# Mutational analysis of a nanobody against the sFRP2 NTR domain

The target was the NTR domain of mouse secreted frizzled-related protein 2 (sFRP2).

Target sequence: CEACKTKNEDDNDIMETLCKNDFALKIKVKEITYINRDTKIILETKSKTIYKLNGVSERDLKKSVLWLKDSLQCTCEEMNDINAPYLVMGQKQGGELVITSVKRWQKGQREFKRISRSIRKLQC

Starting nanobody (numbered sequentially, not by an antibody scheme): QLQLVESGGGLVQAGGSLRLSCTASGSALLMGWFRQGPGKEREFVAVINYIEDKPYYVDSVKGRFTISRDNAKNTLYLQMNSLKSEDTAVYYCAAIGRRNIIPGYWGKGTRVTVSS

Computed backbone of the complex, before any changes:
């Protein structure tokens, strides 16, 4: 599970991850469906904060669907509470929005303030 | 808190069969089997969810392994036939509870060794 292996410990790691991905969103989960070994995640419409879009249209986002591929192999504690908000990054693959990085969003943490600053300065 | 206890592992000759069991202390939305071979990452083996009651398998075990469950006993089974040496691993039962997004409950595992 690639989403759980991302280390976003400093600004350089965060910038590298942002540059490799097509979207970065703060989200809350509305609904989950398990399909084969994957998880289809339906987002709360009002809780979505957009930090980055590259090649991802508003039509793509209106679907409010993200995919967590190979999710049954994910073991990271960060993604283990359906009610928590998350910072997710990912790529558009075959018309689907696929999560490649996830981190549990915690209000007021210095790391998330650094992420917000890094996004505003982002140059890929 | 959901507890999972595996049993049924052991030593078996290649081509043989074993049946693993996993007893859960309560209900789950989805249960499955994973395994970790020597020097390898844990990998998905088979899953069955409560809504569709439809099994799904990793390609390497299709036609050889069968996942099933007995809801009255809160027990998940894995029937492993035509075992190969590459099936040697510690087998883990896993579950997704009501508040989980990914598997949040794991058993301690049961060892399966397939000798040639």
């Amino acid at each position: 599970c690639e989403a759980c292996k991302t280390k976003n410990e400093d600004d350089n790691d965060i910038m590298e991850t942002l540059c490799k991905n097509d979207f970065a969103l703060k989200i809350k989960v509305k609904e989950i469906t398990y399909i084969n070994r994957d998880t289809k995640i339906i987002l709360e419409t009002k809780s979505k904060t957009i930090y980055k879009l590259n090649g991802v249209s508003e039509r793509d986002l209106k679907k409010s669907v993200l995919w967590l591929k190979d999710s049954l192999q994910c073991t990271c504690e960060e993604m283990n509470d359906i009610n928590a908000p998350y910072l997710v990054m990912g790529q558009k693959q075959g018309g689907e929005l696929v999560i490649t990085s996830v981190k549990r969003w915690q209000k007021g943490q210095r790391e998330f303030k650094r992420i917000s600053r890094s996004i505003r300065k982002l140059q890929c | 808190q959901l507890q999972l206890v595996e049993s049924g592992g052991g030593l078996v000759q290649a081509g043989g069969s074993l049946r693993l069991s996993c007893t859960a202390s309560g209900s789950a939305l989805l249960m499955g089997w994973f395994r970790q071979g020597p020097g390898k990452e844990r990998e998905f083996v088979a899953v069955i969810n409560y809504i569709e009651d439809k099994p799904y398998y990793v390609d390497s075990v299709k036609g050889r392994f069968t996942i099933s469950r007995d809801n009255a006993k809160n027990t998940l089974y894995l029937q492993m036939n035509s075992l190969k040496s590459e099936d040697t691993a510690v087998y883990y039962c896993a579950a997704i509870g009501r508040r989980n997004i990914i598997p949040g409950y794991w058993g301690k595992g049961t060892r399966v060794t397939v000798s040639s």

All structures, and all gains or losses in binding, were computed rather than measured.

Round 1. N49Q/P103A/G104N altered the binder's second and third complementarity-determining loops (CDR2 and CDR3). Pro103 had rested against target Leu72, while Asn49 and Gly104 had only grazed target Tyr34 and Asn80, respectively. Predicted affinity fell sharply, and the starting design remained the parent. The variant could not be placed reliably on the target. Replacing both a proline and a glycine may have reshaped CDR3, but no single mutation could be blamed.

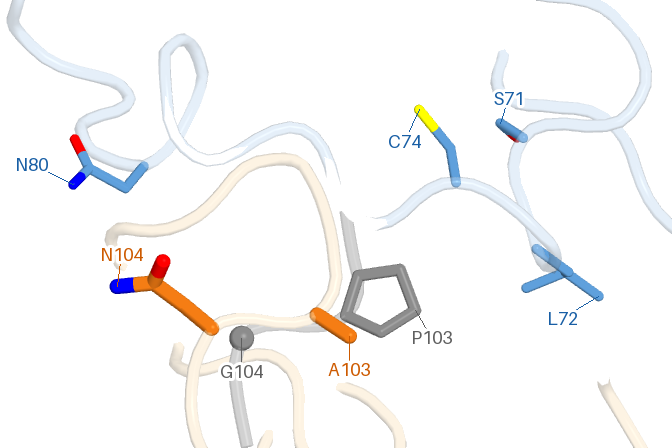
P103A and G104N near target Ser71, Leu72, Cys74 and Asn80, with old side chains in gray, new ones in orange and target residues in blue. These views use one predicted model apiece and draw its polar contacts as dashes; the discussion ignores those that don't recur across predictions.

Round 2. R99I/I101L/I102V changed the middle of CDR3. Arg99 had formed a salt bridge with target Asp81 and a backbone hydrogen bond with Ile82. Binder Ile101 had lain against target Met79, Asp81, Ile82 and Tyr86, and binder Ile102 against target Ser71, Cys74, Thr75, Cys76 and Met79. When these mutations entered the parent, predicted binding was greatly weakened. No dependable complex emerged to show which change was responsible.

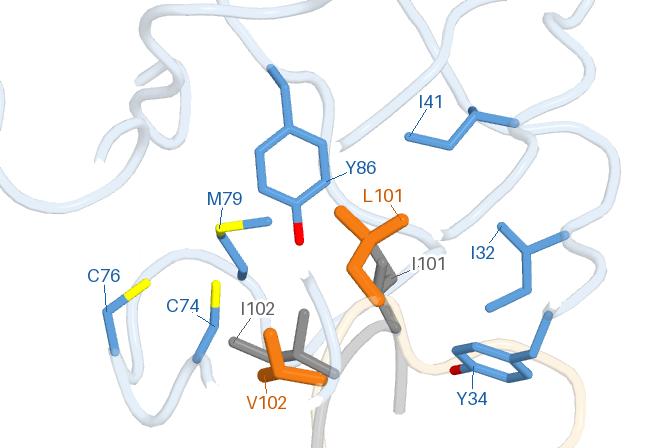
I101L and I102V with target Ile32, Tyr34, Ile41, Cys74, Cys76, Met79 and Tyr86.

Round 3. I101V alone shortened the side chain facing target Met79, Ile82 and Tyr86, at a position whose backbone hydrogen-bonded to target Tyr34. The binder ended up with far worse predicted binding, and its placement was uncertain. Valine is only one carbon smaller than isoleucine, so this largely hydrophobic pocket appeared to demand a close fit.

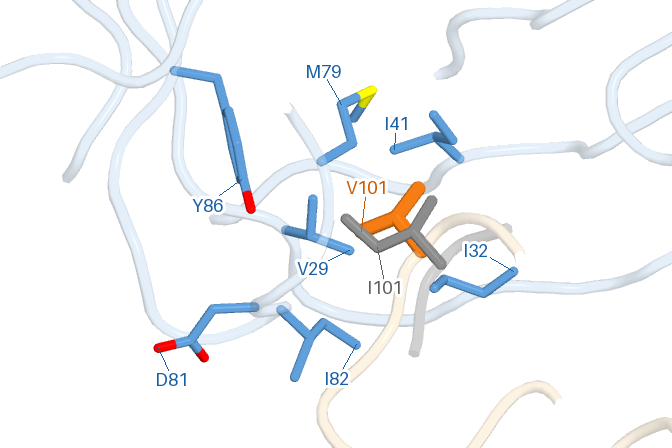
I101V among target Val29, Ile32, Ile41, Met79, Asp81, Ile82 and Tyr86.

Round 4. L29V/R99S/I102V replaced CDR1 Leu29, which had no stable contact, along with the salt-bridging Arg99 and Ile102, which lay along target residues 74–76. The variant behaved as an improved binder in the prediction and became the parent. Val29 reached target Tyr34, Ser99 kept the backbone bond to target Ile82, and Val102 touched target Cys74 and Met79. The salt bridge was therefore dispensable in this combination. The new nonpolar contact with Tyr34 may have helped, although no mutation was tested separately.

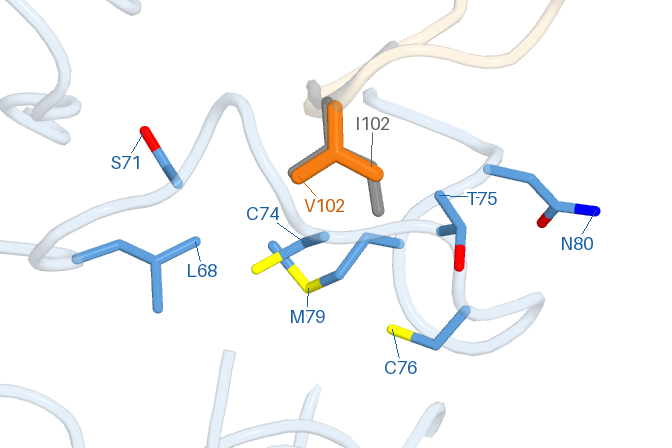
I102V with target Leu68, Ser71, Cys74, Thr75, Cys76, Met79 and Asn80.

Round 5. N49D/I96R/P103W changed Ile96, which had packed against target Tyr34, Asn49, which had brushed it, and Pro103, beside target Leu72. Computed affinity was far below the parent's, and no reliable binding mode was found. New charges near the aromatic ring or the bulk of tryptophan could have been responsible.

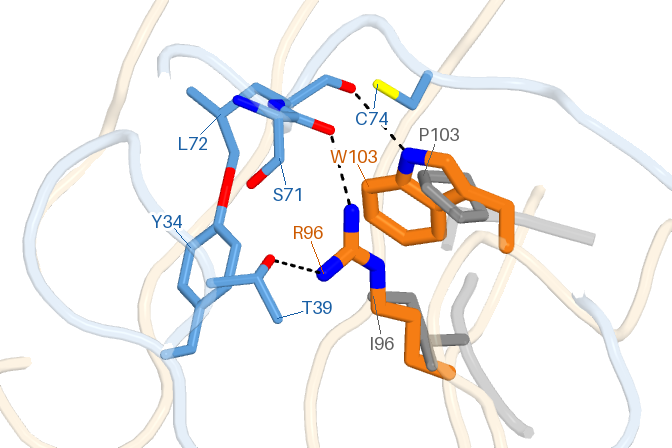
I96R and P103W near target Tyr34, Thr39, Ser71, Leu72 and Cys74.

Round 6. P103Y replaced only the proline contacting target Leu72. With this mutation in the parent, modelled binding improved, and it was carried forward. Tyr103 still packed against Leu72 and also hydrogen-bonded to its backbone, which a proline side chain cannot do. This pairing plausibly explained the gain, though other contacts shifted too, including a new hydrogen bond from binder Tyr56 to target Asn36.

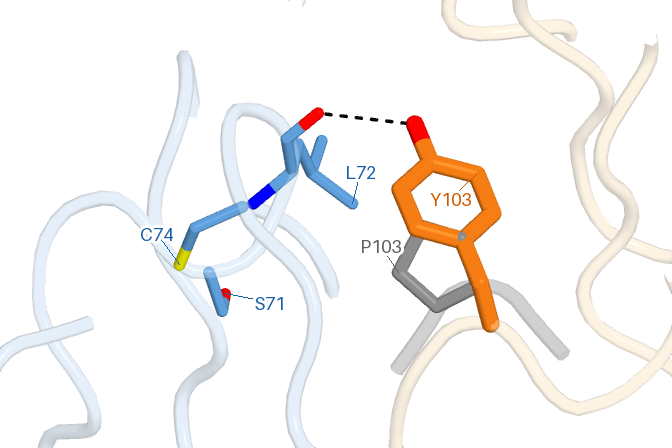
P103Y beside target Ser71, Leu72 and Cys74.

Round 7. V102L lengthened a side chain that by then touched target Cys76 and Asn80. The resulting design was predicted to bind better and became the parent. Leu102 contacted target Ser71, Cys76 and Met79, and the backbones of binder Leu102 and Ile101 both gained hydrogen bonds to the Met79 backbone. Leucine's longer reach probably seated the loop more snugly.

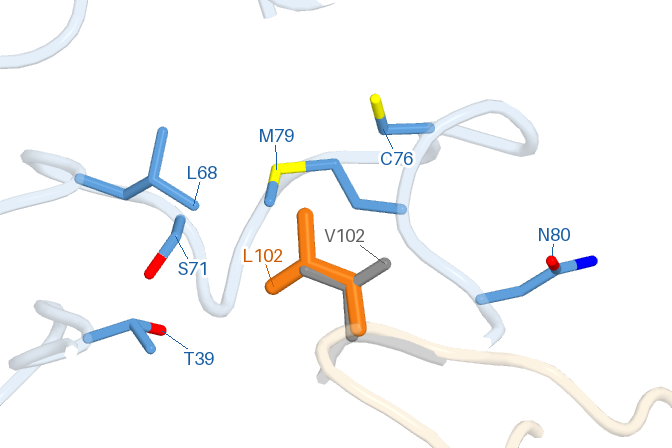
V102L with target Thr39, Leu68, Ser71, Cys76, Met79 and Asn80.

Round 8. L30I/N100T/I101W altered CDR1 and CDR3. Leu30 had touched target Tyr34 and Leu72, Asn100 had hydrogen-bonded to the target Asn80 backbone, and Ile101 had occupied the hydrophobic pocket. The variant was modelled as a weaker binder than the parent. Ile30 kept the same partners, and Trp101 reached further target residues, including Ile27, Val29 and Ile41, but left Asp81 and Ile82. Binder Thr100 lost the bond to Asn80 while gaining a backbone bond to Tyr34. Either an overfilled pocket or the lost bond could have accounted for the decline.

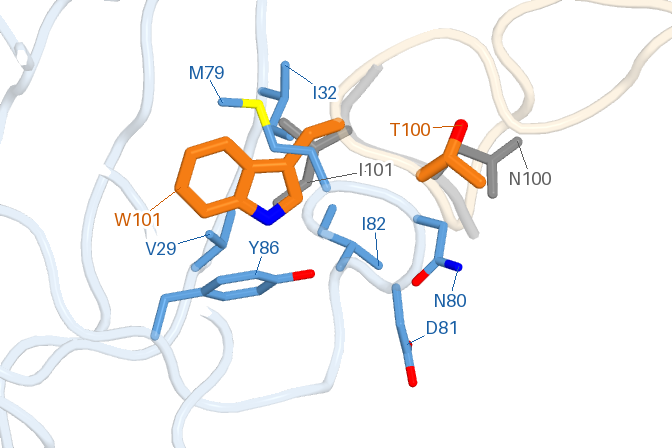
I101W and N100T with target Val29, Ile32, Met79, Asn80, Asp81, Ile82 and Tyr86.

Round 9. G104Q added a side chain where CDR3 had only skimmed target Asn80. Predicted affinity was flat, and the parent was kept. Gln104 packed against Asn80 and hydrogen-bonded to the target Cys76 backbone, but the backbone bond between binder Ile101 and target Met79 disappeared. The gains and losses may have cancelled.

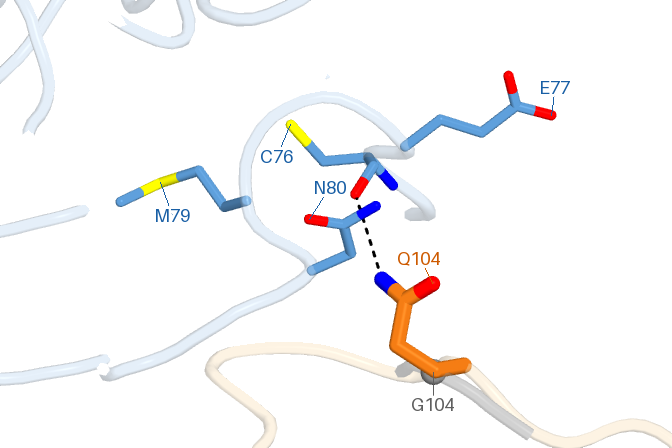
G104Q near target Cys76, Glu77, Met79 and Asn80.

Round 10. S99W enlarged a residue that held target Ile82 through a backbone-to-backbone hydrogen bond. Introducing it left computed binding essentially unchanged, and it was not retained. Trp99 preserved the bond and added packing against Ile82, which apparently contributed little.

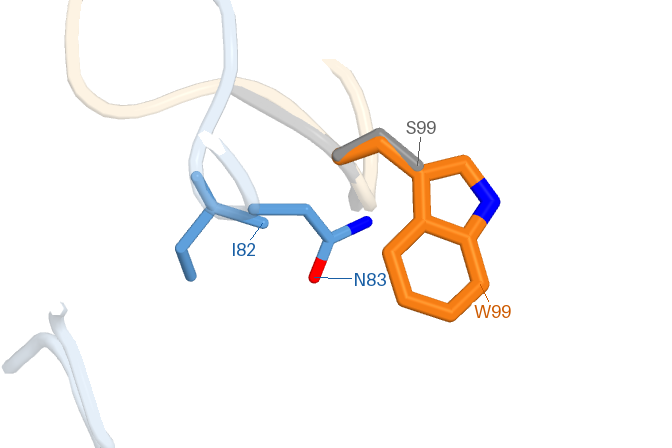
S99W beside target Ile82 and Asn83.

Round 11. E52T replaced a CDR2 glutamate hydrogen-bonded to the backbone of target Asn36. The binder was expected to bind about as well as before, so the parent stayed. Thr52 made no lasting contact and binder Asn49 also lost its bond to Asn36, while binder Tyr56 switched to that residue's backbone. These polar contacts seemed to be adaptable or of modest value.

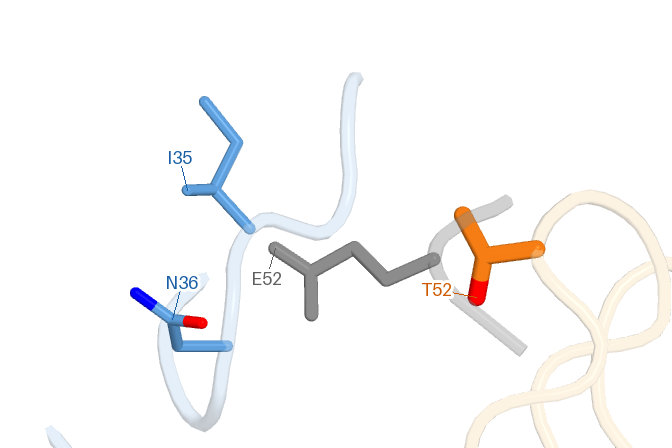
E52T near target Ile35 and Asn36.

Round 12. Y103P restored the original proline in place of the tyrosine that both packed against and hydrogen-bonded to target Leu72. The variant behaved as a severely compromised binder in the model. Pro103 kept the packing but lost the hydrogen bond, and binder framework residue Phe34 lost target Cys74 and Thr75 while regaining Leu72. Together with round 6, this suggested that tyrosine both anchored the loop and helped orient the binder.

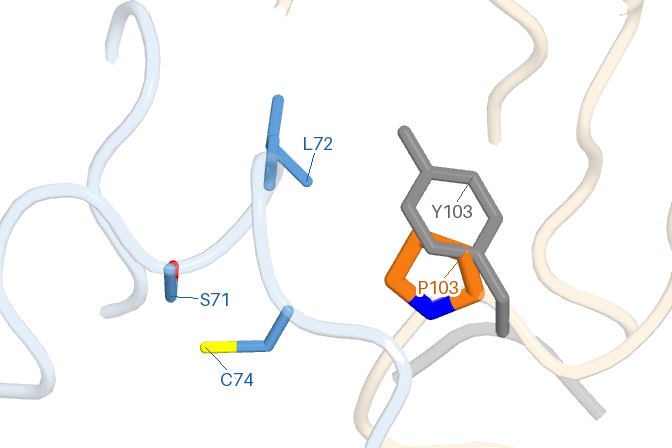
Y103P beside target Ser71, Leu72 and Cys74.

Round 13. K54L removed a charge from a CDR2 position with no persistent target contact. Predicted affinity stayed level, and the mutation was set aside. Leu54 only brushed target Asn36, consistent with a position at the edge of the interface.

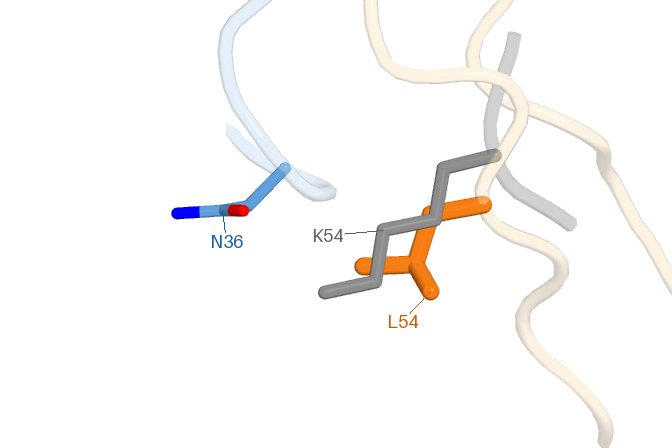
K54L near target Asn36.

Round 14. S99T added a methyl group to the residue whose backbone paired with target Ile82. When it was placed in the parent, modelled binding hardly changed, and serine was kept. The backbone bond persisted, again suggesting that the side chain mattered little.

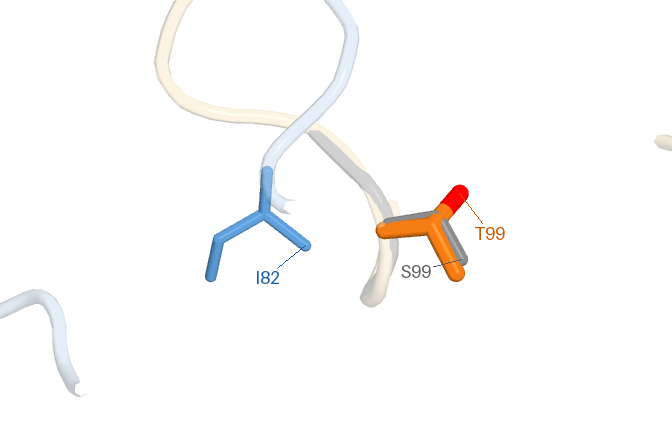
S99T beside target Ile82.

Round 15. L30P replaced the CDR1 leucine lying against target Tyr34 and Leu72. The binder ended up with worse predicted binding. Pro30 made no stable contact, binder Val29 lost target Tyr34, and binder Ile101 lost both target Ile32 and its backbone bond to Met79. Proline probably removed useful hydrophobic surface and disturbed the loop, outweighing new contacts such as that of binder Met31 with target Leu72.

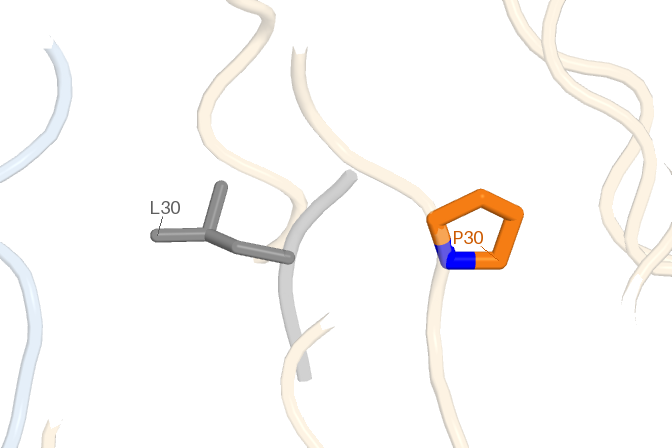
L30P, with the parent laid onto the new pose and no target residue close enough to be drawn.

Round 16. E52S shortened the glutamate bonded to the target Asn36 backbone. The variant was computed to be equivalent to the parent and was not adopted. Ser52 had no stable contact, and binder Asn49 again lost its bond to Asn36. As in round 11, neither bond appeared essential.

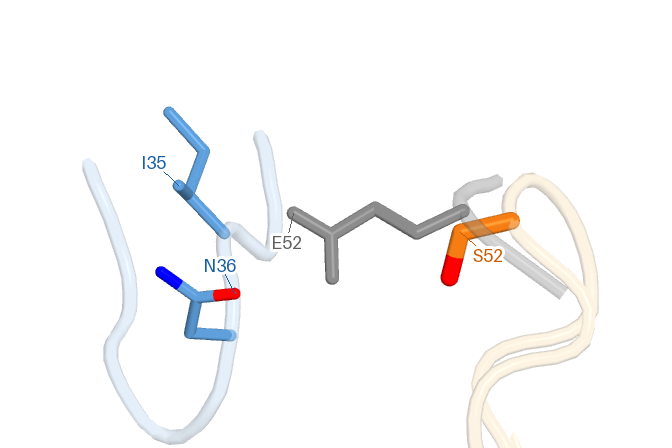
E52S near target Ile35 and Asn36.

Round 17. S99K returned a positive charge to the position paired with the target Ile82 backbone. Predicted affinity was about the same, and the parent was retained. Lys99 kept the backbone bond but did not recreate arginine's salt bridge to target Asp81, so it apparently offered nothing beyond serine.

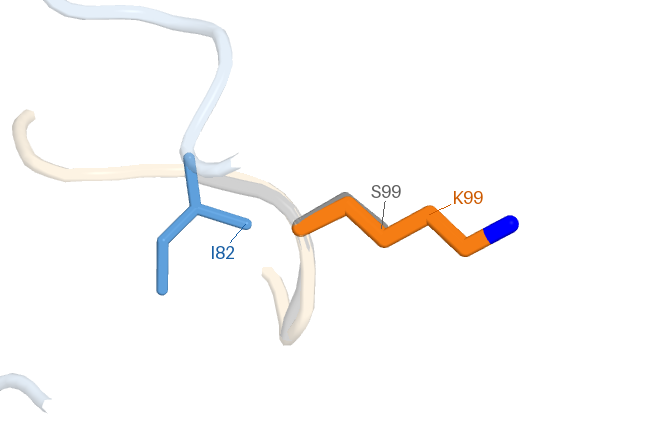
S99K beside target Ile82.

Round 18. N100G removed a CDR3 side chain that had packed against target Asn80 and hydrogen-bonded to its backbone. Introduced into the parent, it weakened predicted binding. Gly100 only grazed target Tyr34, Asn80 and Ile82, and binder Ile101 lost its backbone bond to target Met79. Loss of the Asn80 contacts and greater loop flexibility were the likely causes.

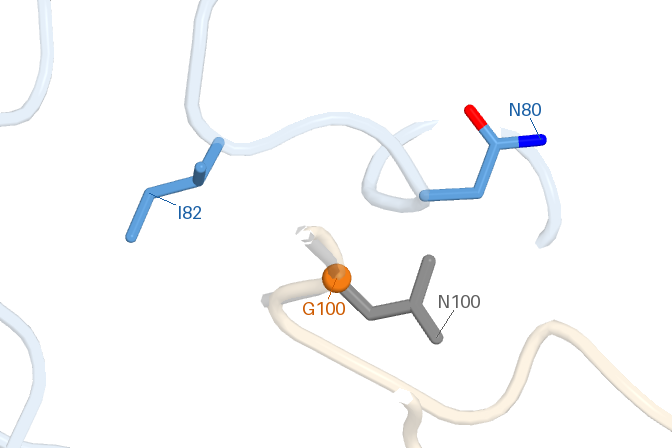
N100G near target Asn80 and Ile82.

The best design was the round 7 variant, which carried L29V/R99S/I102L/P103Y relative to the start. It was predicted to bind far better than the starting nanobody, and its interface was modelled with confidence.

Final sequence: QLQLVESGGGLVQAGGSLRLSCTASGSAVLMGWFRQGPGKEREFVAVINYIEDKPYYVDSVKGRFTISRDNAKNTLYLQMNSLKSEDTAVYYCAAIGRSNILYGYWGKGTRVTVSS

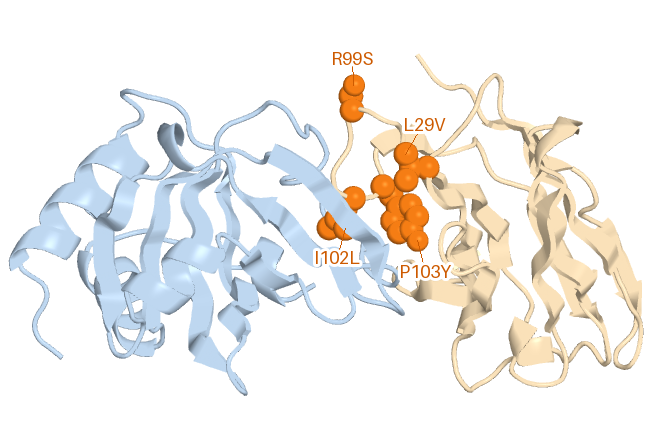
The final complex, with the target in pale blue, the binder in pale orange and side chains that differ from the start as orange spheres.

Overall, the predictions favored an interface carried by binder residues 100–103, combining fitted hydrophobic side chains with hydrogen bonds to the target backbone. They favored asparagine at 100 for target Asn80, isoleucine at 101 for the pocket lined by target Ile32, Met79, Ile82 and Tyr86, leucine at 102 against target Ser71, Cys76 and Met79, and tyrosine at 103 against target Leu72. The aliphatic binder residues Val29, Leu30 and Ile96 covered target Tyr34, although only position 30 was tested alone.

Binder position 99 bonded through its backbone and accepted small, aromatic or positively charged side chains, and the single mutations at 52, 54 and 104 made little difference. The predictions argued against valine at 101, glycine at 100 and proline at 30 or 103. Tryptophan at 101 or 103 and charges at 49 and 96 appeared only in unfavorable combinations, so their individual effects remained unresolved.